User: The target is a viral KTSC domain-containing protein.

Target sequence: MNKQEILNEFRKKQYFAFSFQKADGSVRYALGTNDNEYISKYWNPSKEGGYEEPEDVVRYFDVDANAWRSFRVDRFISMEPY

Starting antibody Fv, numbered sequentially along each chain: VH: QVQLTESGPGLVAPSQSLSITCTVSGFSLTFYDDHWVRQPPGKGLEWLVVIHSNGQTNYNSALKSRLSISKDNSKSQVFLKMNSLQTDDTAMYYCARDIFLRYWGQGTTLTVSS VL: DIELTQSPATLSVTPGDSVSLSCRASQSVGKYLHWYQQKSHESPRLLIKYRSVLESGIPSRFSGSGSGTDFTLSINSVETEDFGMYFCQQYKTLPGTFGGGTKLEIK

Co-folded model of the target and the binder:
Amino acid sequence: MNKQEILNEFRKKQYFAFSFQKADGSVRYALGTNDNEYISKYWNPSKEGGYEEPEDVVRYFDVDANAWRSFRVDRFISMEPY
Amino acid sequence: QVQLTESGPGLVAPSQSLSITCTVSGFSLTFYDDHWVRQPPGKGLEWLVVIHSNGQTNYNSALKSRLSISKDNSKSQVFLKMNSLQTDDTAMYYCARDIFLRYWGQGTTLTVSS
Amino acid sequence: DIELTQSPATLSVTPGDSVSLSCRASQSVGKYLHWYQQKSHESPRLLIKYRSVLESGIPSRFSGSGSGTDFTLSINSVETEDFGMYFCQQYKTLPGTFGGGTKLEIK
């Protein structure tokens, strides 16, 4: 699955669950969100300017961390269905 | 509709091996985790094993030496093997899919008896 | 492994009563706690995911709440079809573990 396919699936839901493999080989279960009202409570995009995301990484807003997190595209495992 | 169907031997003698198959219809296996869960008669649910979409597996540590899971994506099948069966392995065996175990089969009963 | 302790083991109620079922985790599982219903001779059915998100098709009389270690499944005005077993499950870390269950039975 390539980066754009993952991003397209994440955009189908306001809240989305998925899993990926961490560098140590363990599996991380994560809950992400696209809810701008939620994200704005913890992050101010005007301070960061024009962030450009690396092609081999997906960035998502993590509901447990209340912060942006990322994972490598080649370490994506699974997600809940649309 | 997603449908999971378990099939297995039903009755097996102690010390023998179990092989059961979960056949899935209505989905590709590309982005889903597949699990096996068992339930002894009148008791709770015991998680056994998962096979992830990338082929990685994780096992219940108490049963790890006796279990193996595999899948054949071309046939939409997930396989469980359990060795060295004893009478306390008697249970309903379910396959389930998704991170939340949203989809369950109807289960297949295994009885381990002489 | 994370242990889940469900209480009470059995809860006897009359239809129309409101009830709460408890699940306690041995360590924090955040929001990664799910609830299942299992009626007699049936497979488990997902009721609630992410601690409080109702699964599609589940009646609104079911709700979930809690913290990272203490979780509650609530049923407002129990109906006759609600009697059966209820299990919590965590998947914050593998192995994904189930609680021992609570039997909801008619008084």

Model: All structures and changes in binding here come from prediction, not measurement.

User: What does the first trial, VH R102I, do?

Model: Predicted binding is weaker, so the start remains the running best. The mutation removes a positive charge from CDR-H3, but neither design docks reliably, so contacts cannot explain the result.

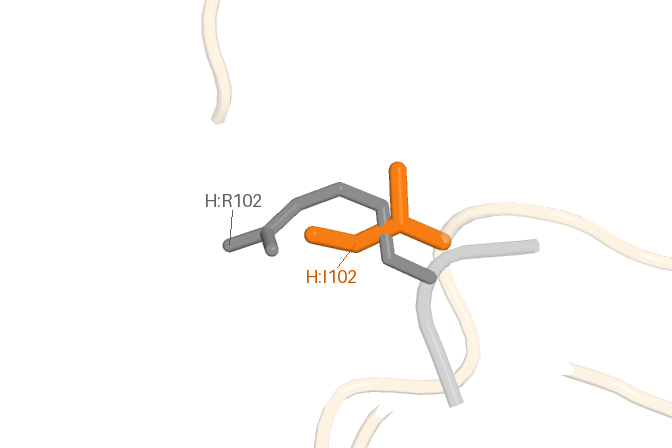
VH R102I, old binder overlaid on the new pose, with the old side chain gray and the new orange; target residues, otherwise blue, are too distant to draw. In every panel, a dashed line is a polar contact in that particular model; the text goes by what most predictions agree on, which may be fewer bonds.

User: And VL Y91N?

Model: This is expected to be a stronger binder and becomes the running best. A credible complex emerges, with VL N91 in CDR-L3 against target Y29. The smaller side chain may leave room for that ring.

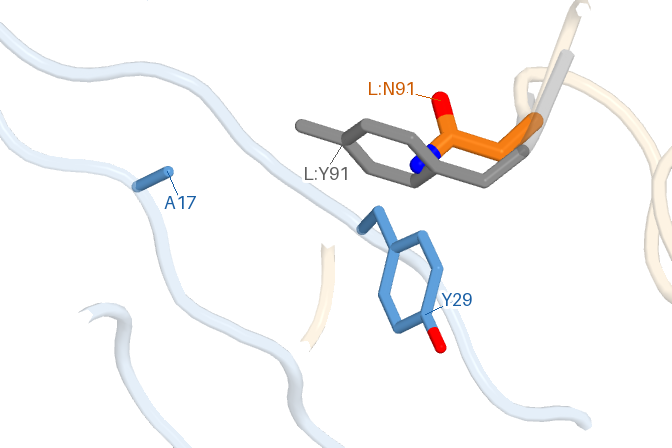
VL Y91N with target A17 and Y29.

User: What about VL N91D with VL L94I?

Model: Predicted binding is much weaker, and the docking becomes uncertain. Both CDR-L3 residues previously touch target Y29, and VL L94 also meets V27. Either the added charge or the shifted side-chain branch could disturb this patch.

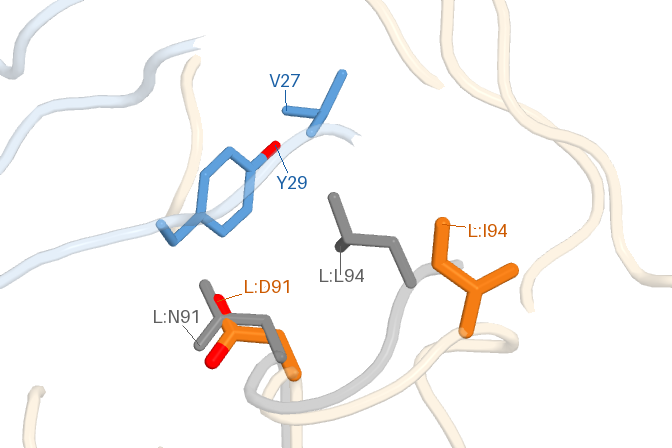
VL N91D and L94I overlaid on the earlier pose, with target V27 and Y29.

User: VH F31N, VH Q56R and VL N91Q together?

Model: They are predicted to diminish binding sharply, leaving no dependable placement. Beforehand, VH F31 touches target M1, F76 and S78, VH Q56 hydrogen-bonds to Q21 and the G25 backbone, and VL N91 meets Y29. No single mutation can be blamed.

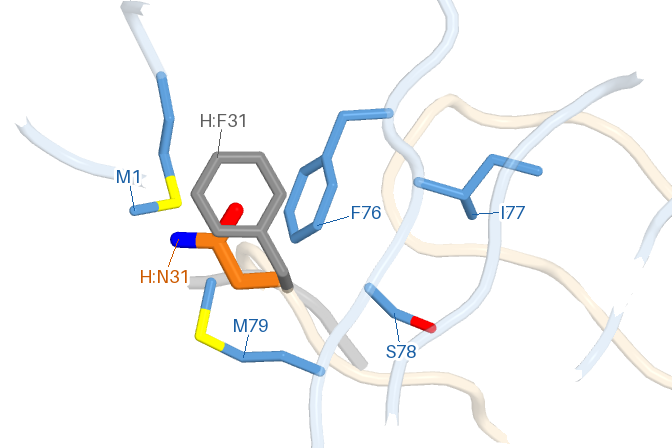
VH F31N with target M1, F76, I77, S78 and M79.

User: How does VH H52M fare?

Model: It is expected to reduce affinity. In CDR-H2, methionine keeps histidine's contacts with target V27 and I77 but loses Y29. Hydrogen bonds from VH D33 to Y29 and VH Q56 to the G25 backbone also vanish, suggesting the ring helps organize its neighbors.

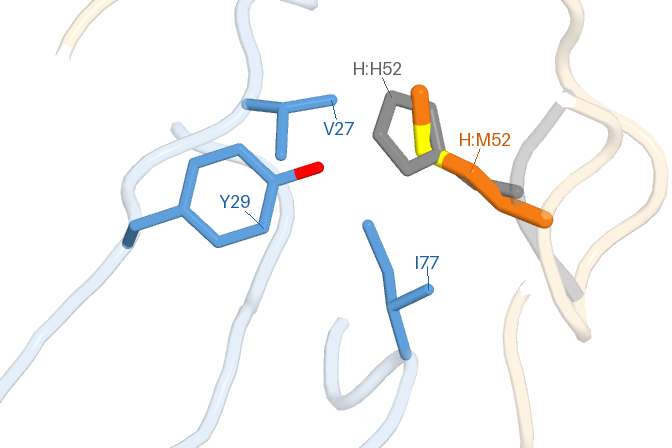
VH H52M with target V27, Y29 and I77.

User: And VH N54E, in the same loop?

Model: It is far less likely to bind, by the model, and has no clear docking position. The asparagine rests against target I77, a hydrophobic neighbor that may suit a longer, charged side chain poorly.

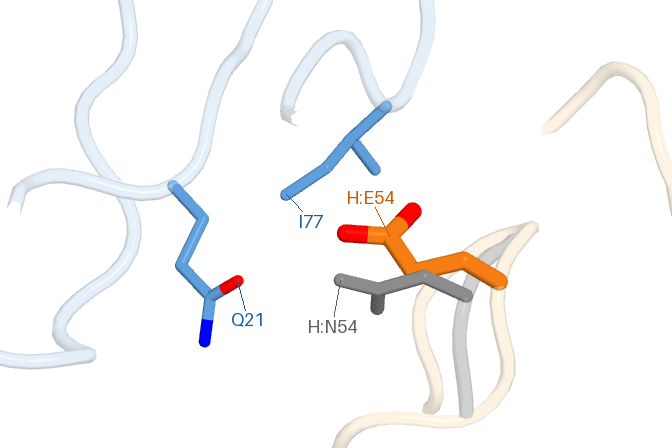
VH N54E overlaid on the earlier pose, with target Q21 and I77.

User: What happens with VH I99F?

Model: Predicted binding is much weaker. This CDR-H3 isoleucine sits against target F18, Y29 and M79, whereas the variant cannot be placed reliably. A broad, rigid ring probably fits that space badly.

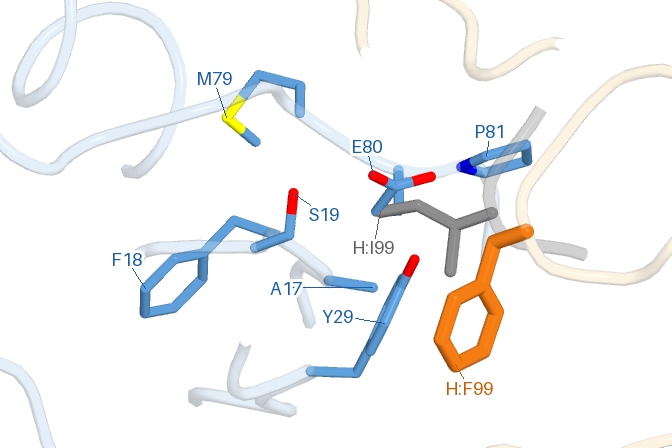
VH I99F with target F18, Y29, M79 and nearby residues.

User: VH N58V?

Model: This is expected to be a weaker binder. The CDR-H2 asparagine only grazes target V27, and valine makes no lasting contact. VH Q56 also loses V27, and VL Y50 its hydrogen bond to E80, so the effect may be indirect.

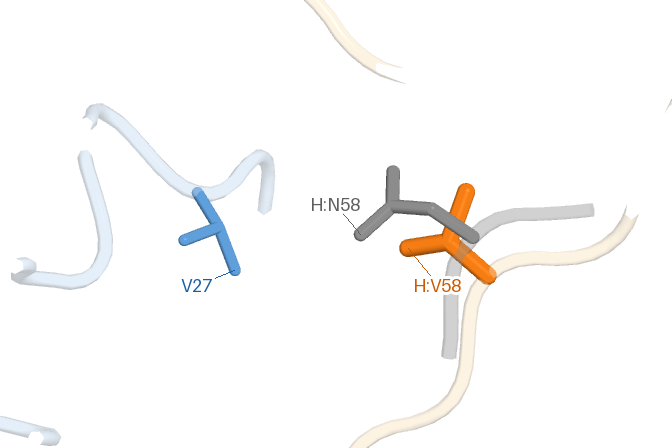
VH N58V with target V27.

User: What about VH D33G, VL Y32S and VL L94K?

Model: They are expected to reduce affinity greatly, and the complex becomes uncertain. All three original residues contact target Y29: VH D33 by a hydrogen bond, the others by packing. Stripping its surroundings may be the cause, though the mutations' effects are inseparable.

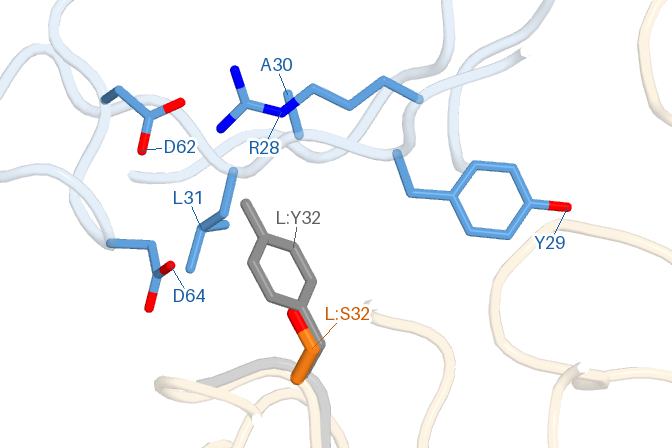
VL Y32S overlaid on the earlier pose, with target Y29, A30, L31, D64 and nearby residues.

User: VH L29M with VL Y50D?

Model: The pair is predicted to diminish binding severely, with no trustworthy docking. VH L29 previously touches target P81, while VL Y50 in CDR-L2 covers A17 and L31 and hydrogen-bonds to E80. Aspartate might repel E80, but it is not tested alone.

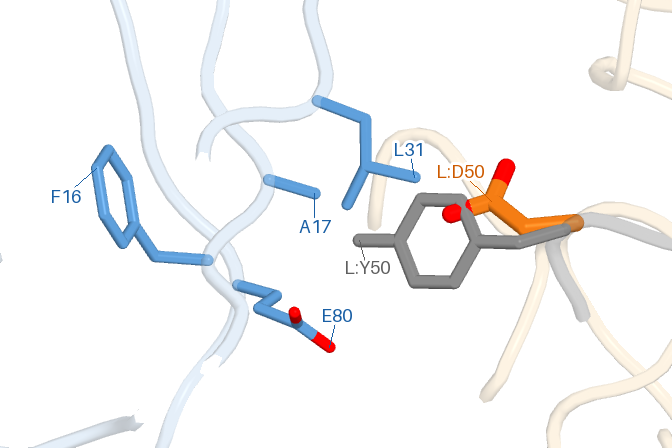
VL Y50D overlaid on the earlier pose, with target F16, A17, L31 and E80.

User: And VH H52N, VH I99L and VL Y50G?

Model: Predicted binding is far weaker, again without a reliable complex. Two rings that contact the target disappear, and the side chain against target F18, Y29 and M79 changes shape. Any of these could contribute.

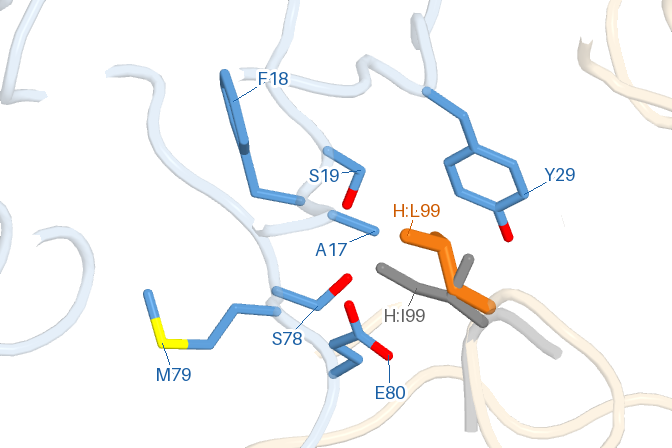
VH I99L overlaid on the earlier pose, with target F18, Y29, M79 and nearby residues.

User: What do VH I99M and VL K31I do?

Model: They are predicted to boost binding greatly and become the running best. VH M99 keeps target F18 and Y29, trades M79 for A17 and E80, and adds a backbone hydrogen bond to E80. In CDR-L1, VL I31 exchanges lysine's hydrogen bonds to target Y38 and the V63 backbone for packing against L31, V63 and D64.

Methionine's flexibility and isoleucine's nonpolar surface may both help. The gain comes even though VH F31 loses contacts and VH D33 and D98 now lie near the like-charged target E80.

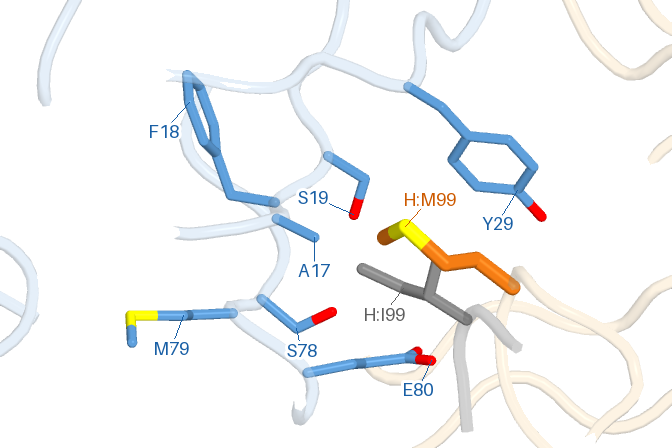
VH I99M with target A17, F18, Y29, M79, E80 and nearby residues.

User: How about VH D33E?

Model: Predicted binding is essentially unchanged, so the running best stands. The longer CDR-H1 acid still hydrogen-bonds to target Y29 and remains near E80's negative charge. It loses a backbone hydrogen bond to E80, apparently at little cost.

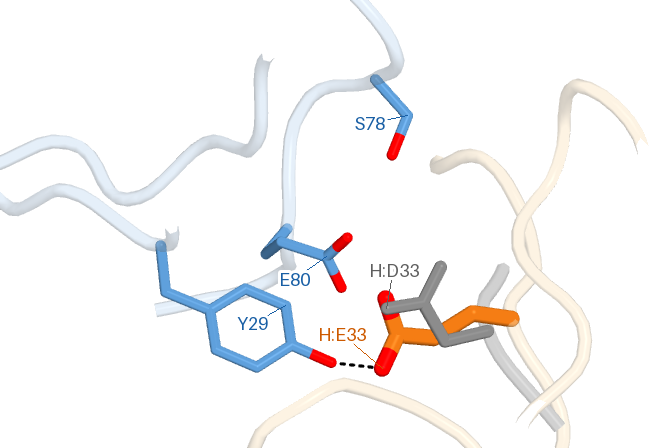
VH D33E with target Y29, S78 and E80.

User: VL V53I?

Model: It is less likely to bind, by the model. In CDR-L2, valine skims target Y82, while isoleucine lies against L31. VH R102 gains a salt bridge to E80, and VH D33 loses its backbone bond there. These mixed changes do not clearly explain the decline.

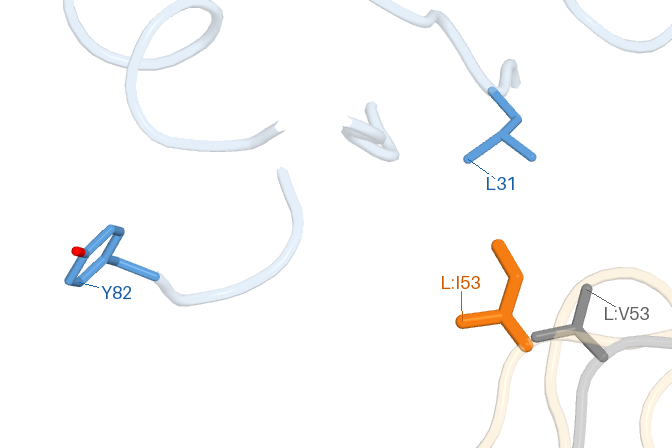
VL V53I with target L31 and Y82.

User: And VL Y32A?

Model: This is expected to be a much weaker binder. The CDR-L1 tyrosine hydrogen-bonds to the backbone of target Y29 and leans on Y29 and D64. Alanine holds no stable contact, presumably being too short, and new contacts elsewhere fail to compensate.

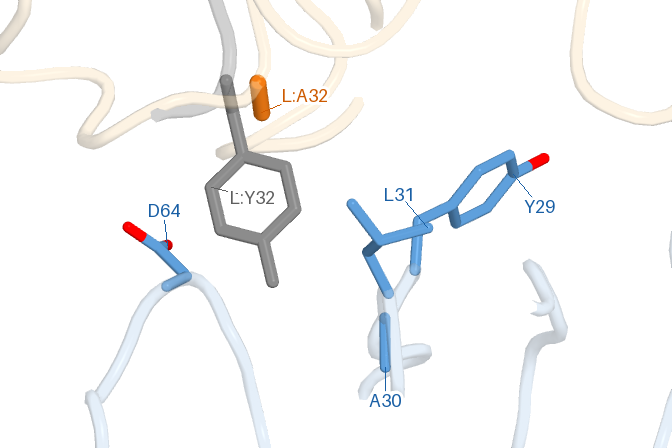
VL Y32A with target Y29, A30, L31 and D64.

User: VH R102Y with VL K49E?

Model: Predicted binding is far weaker, and the placement becomes doubtful. Beforehand, VH R102 hydrogen-bonds to the target P81 backbone, and framework VL K49 lies against Y82. Losing two positive charges and adding a negative one near the target's acidic end may be unfavorable.

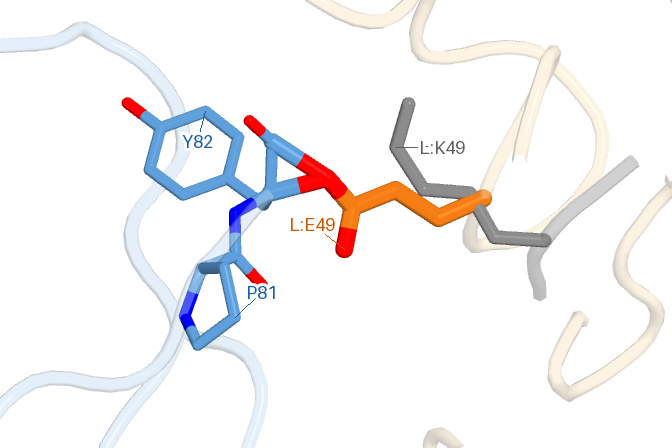
VL K49E with target P81 and Y82.

User: What about VH F31S, VH D98S and VL L94F?

Model: They are expected to enhance affinity and become the running best. VH S98 replaces a like-charge encounter with target E80 with a hydrogen bond, a plausible benefit. VL F94 keeps leucine's contacts with V27 and Y29, while VH S31, like the phenylalanine, only brushes the target. VH T30 also reaches P81, and VH F100 moves from A17 to Y82. The credit belongs to the set.

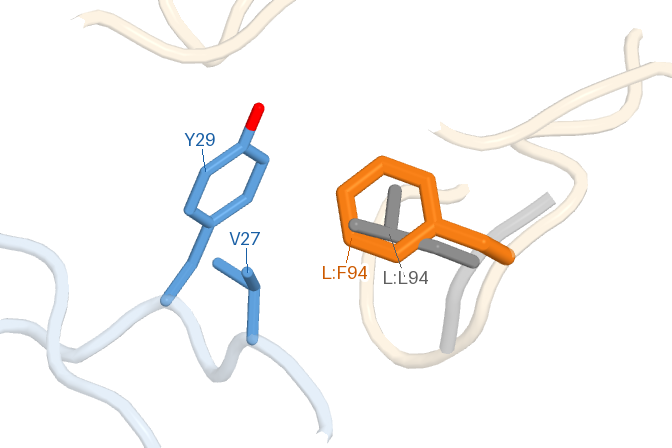
VL L94F with target V27 and Y29.

User: And VH H35R, VL I31F and VL F94S?

Model: This variant is expected to be a weaker binder. VH R35 turns a faint contact with target Y29 into a hydrogen bond, and VL F31 keeps isoleucine's partners. VL S94 gains a backbone hydrogen bond to V27 but loses Y29, and VH S53 loses its bond to S78. The lost packing may outweigh the new bonds, though no mutation is isolated.

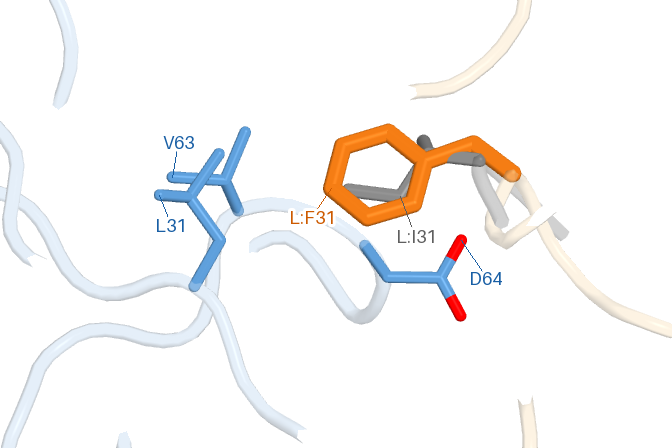
VL I31F with target L31, V63 and D64.

User: Which design is best overall?

Model: It carries VH F31S, D98S and I99M with VL K31I, Y91N and L94F. Predicted binding is far stronger than at the start, and the interface is confidently modelled.

Final sequence: VH: QVQLTESGPGLVAPSQSLSITCTVSGFSLTSYDDHWVRQPPGKGLEWLVVIHSNGQTNYNSALKSRLSISKDNSKSQVFLKMNSLQTDDTAMYYCARSMFLRYWGQGTTLTVSS VL: DIELTQSPATLSVTPGDSVSLSCRASQSVGIYLHWYQQKSHESPRLLIKYRSVLESGIPSRFSGSGSGTDFTLSINSVETEDFGMYFCQQNKTFPGTFGGGTKLEIK

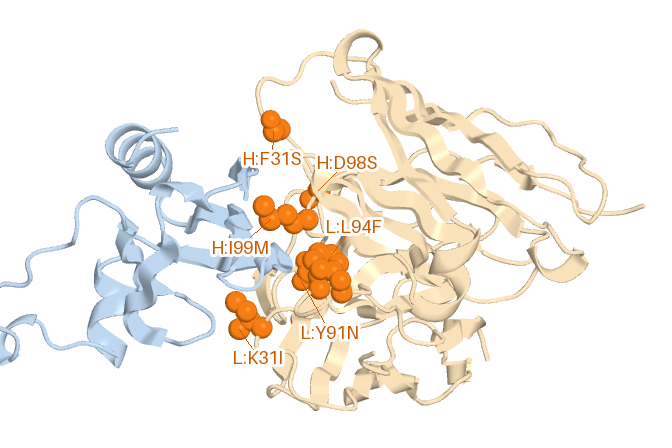
The final complex, target pale blue and binder pale orange, with side chains changed from the start as orange spheres.

User: What does this target want from a binder?

Model: The predictions favor enclosing target Y29 with rings at VL 32 and VH 52, asparagine at VL 91, an acid at VH 33, and hydrophobic side chains at VH 99 and VL 94. Around that core, VL I31 meets target L31, V63 and D64, and VH Q56 bonds to Q21 and G25. Target E80 to Y82 are met by neutral, polar VH S98, positive VH R102 and VL K49, and aromatic VL Y50. Many of these preferences, including methionine at VH 99, rest on combined mutations.

The single mutations argue against alanine at VL 32, phenylalanine at VH 99, glutamate at VH 54, methionine at VH 52, valine at VH 58 and isoleucine at VL 53. More tentatively, the predictions favor avoiding extra negative charge near target E80 and keeping the packing around Y29, even at the expense of new hydrogen bonds.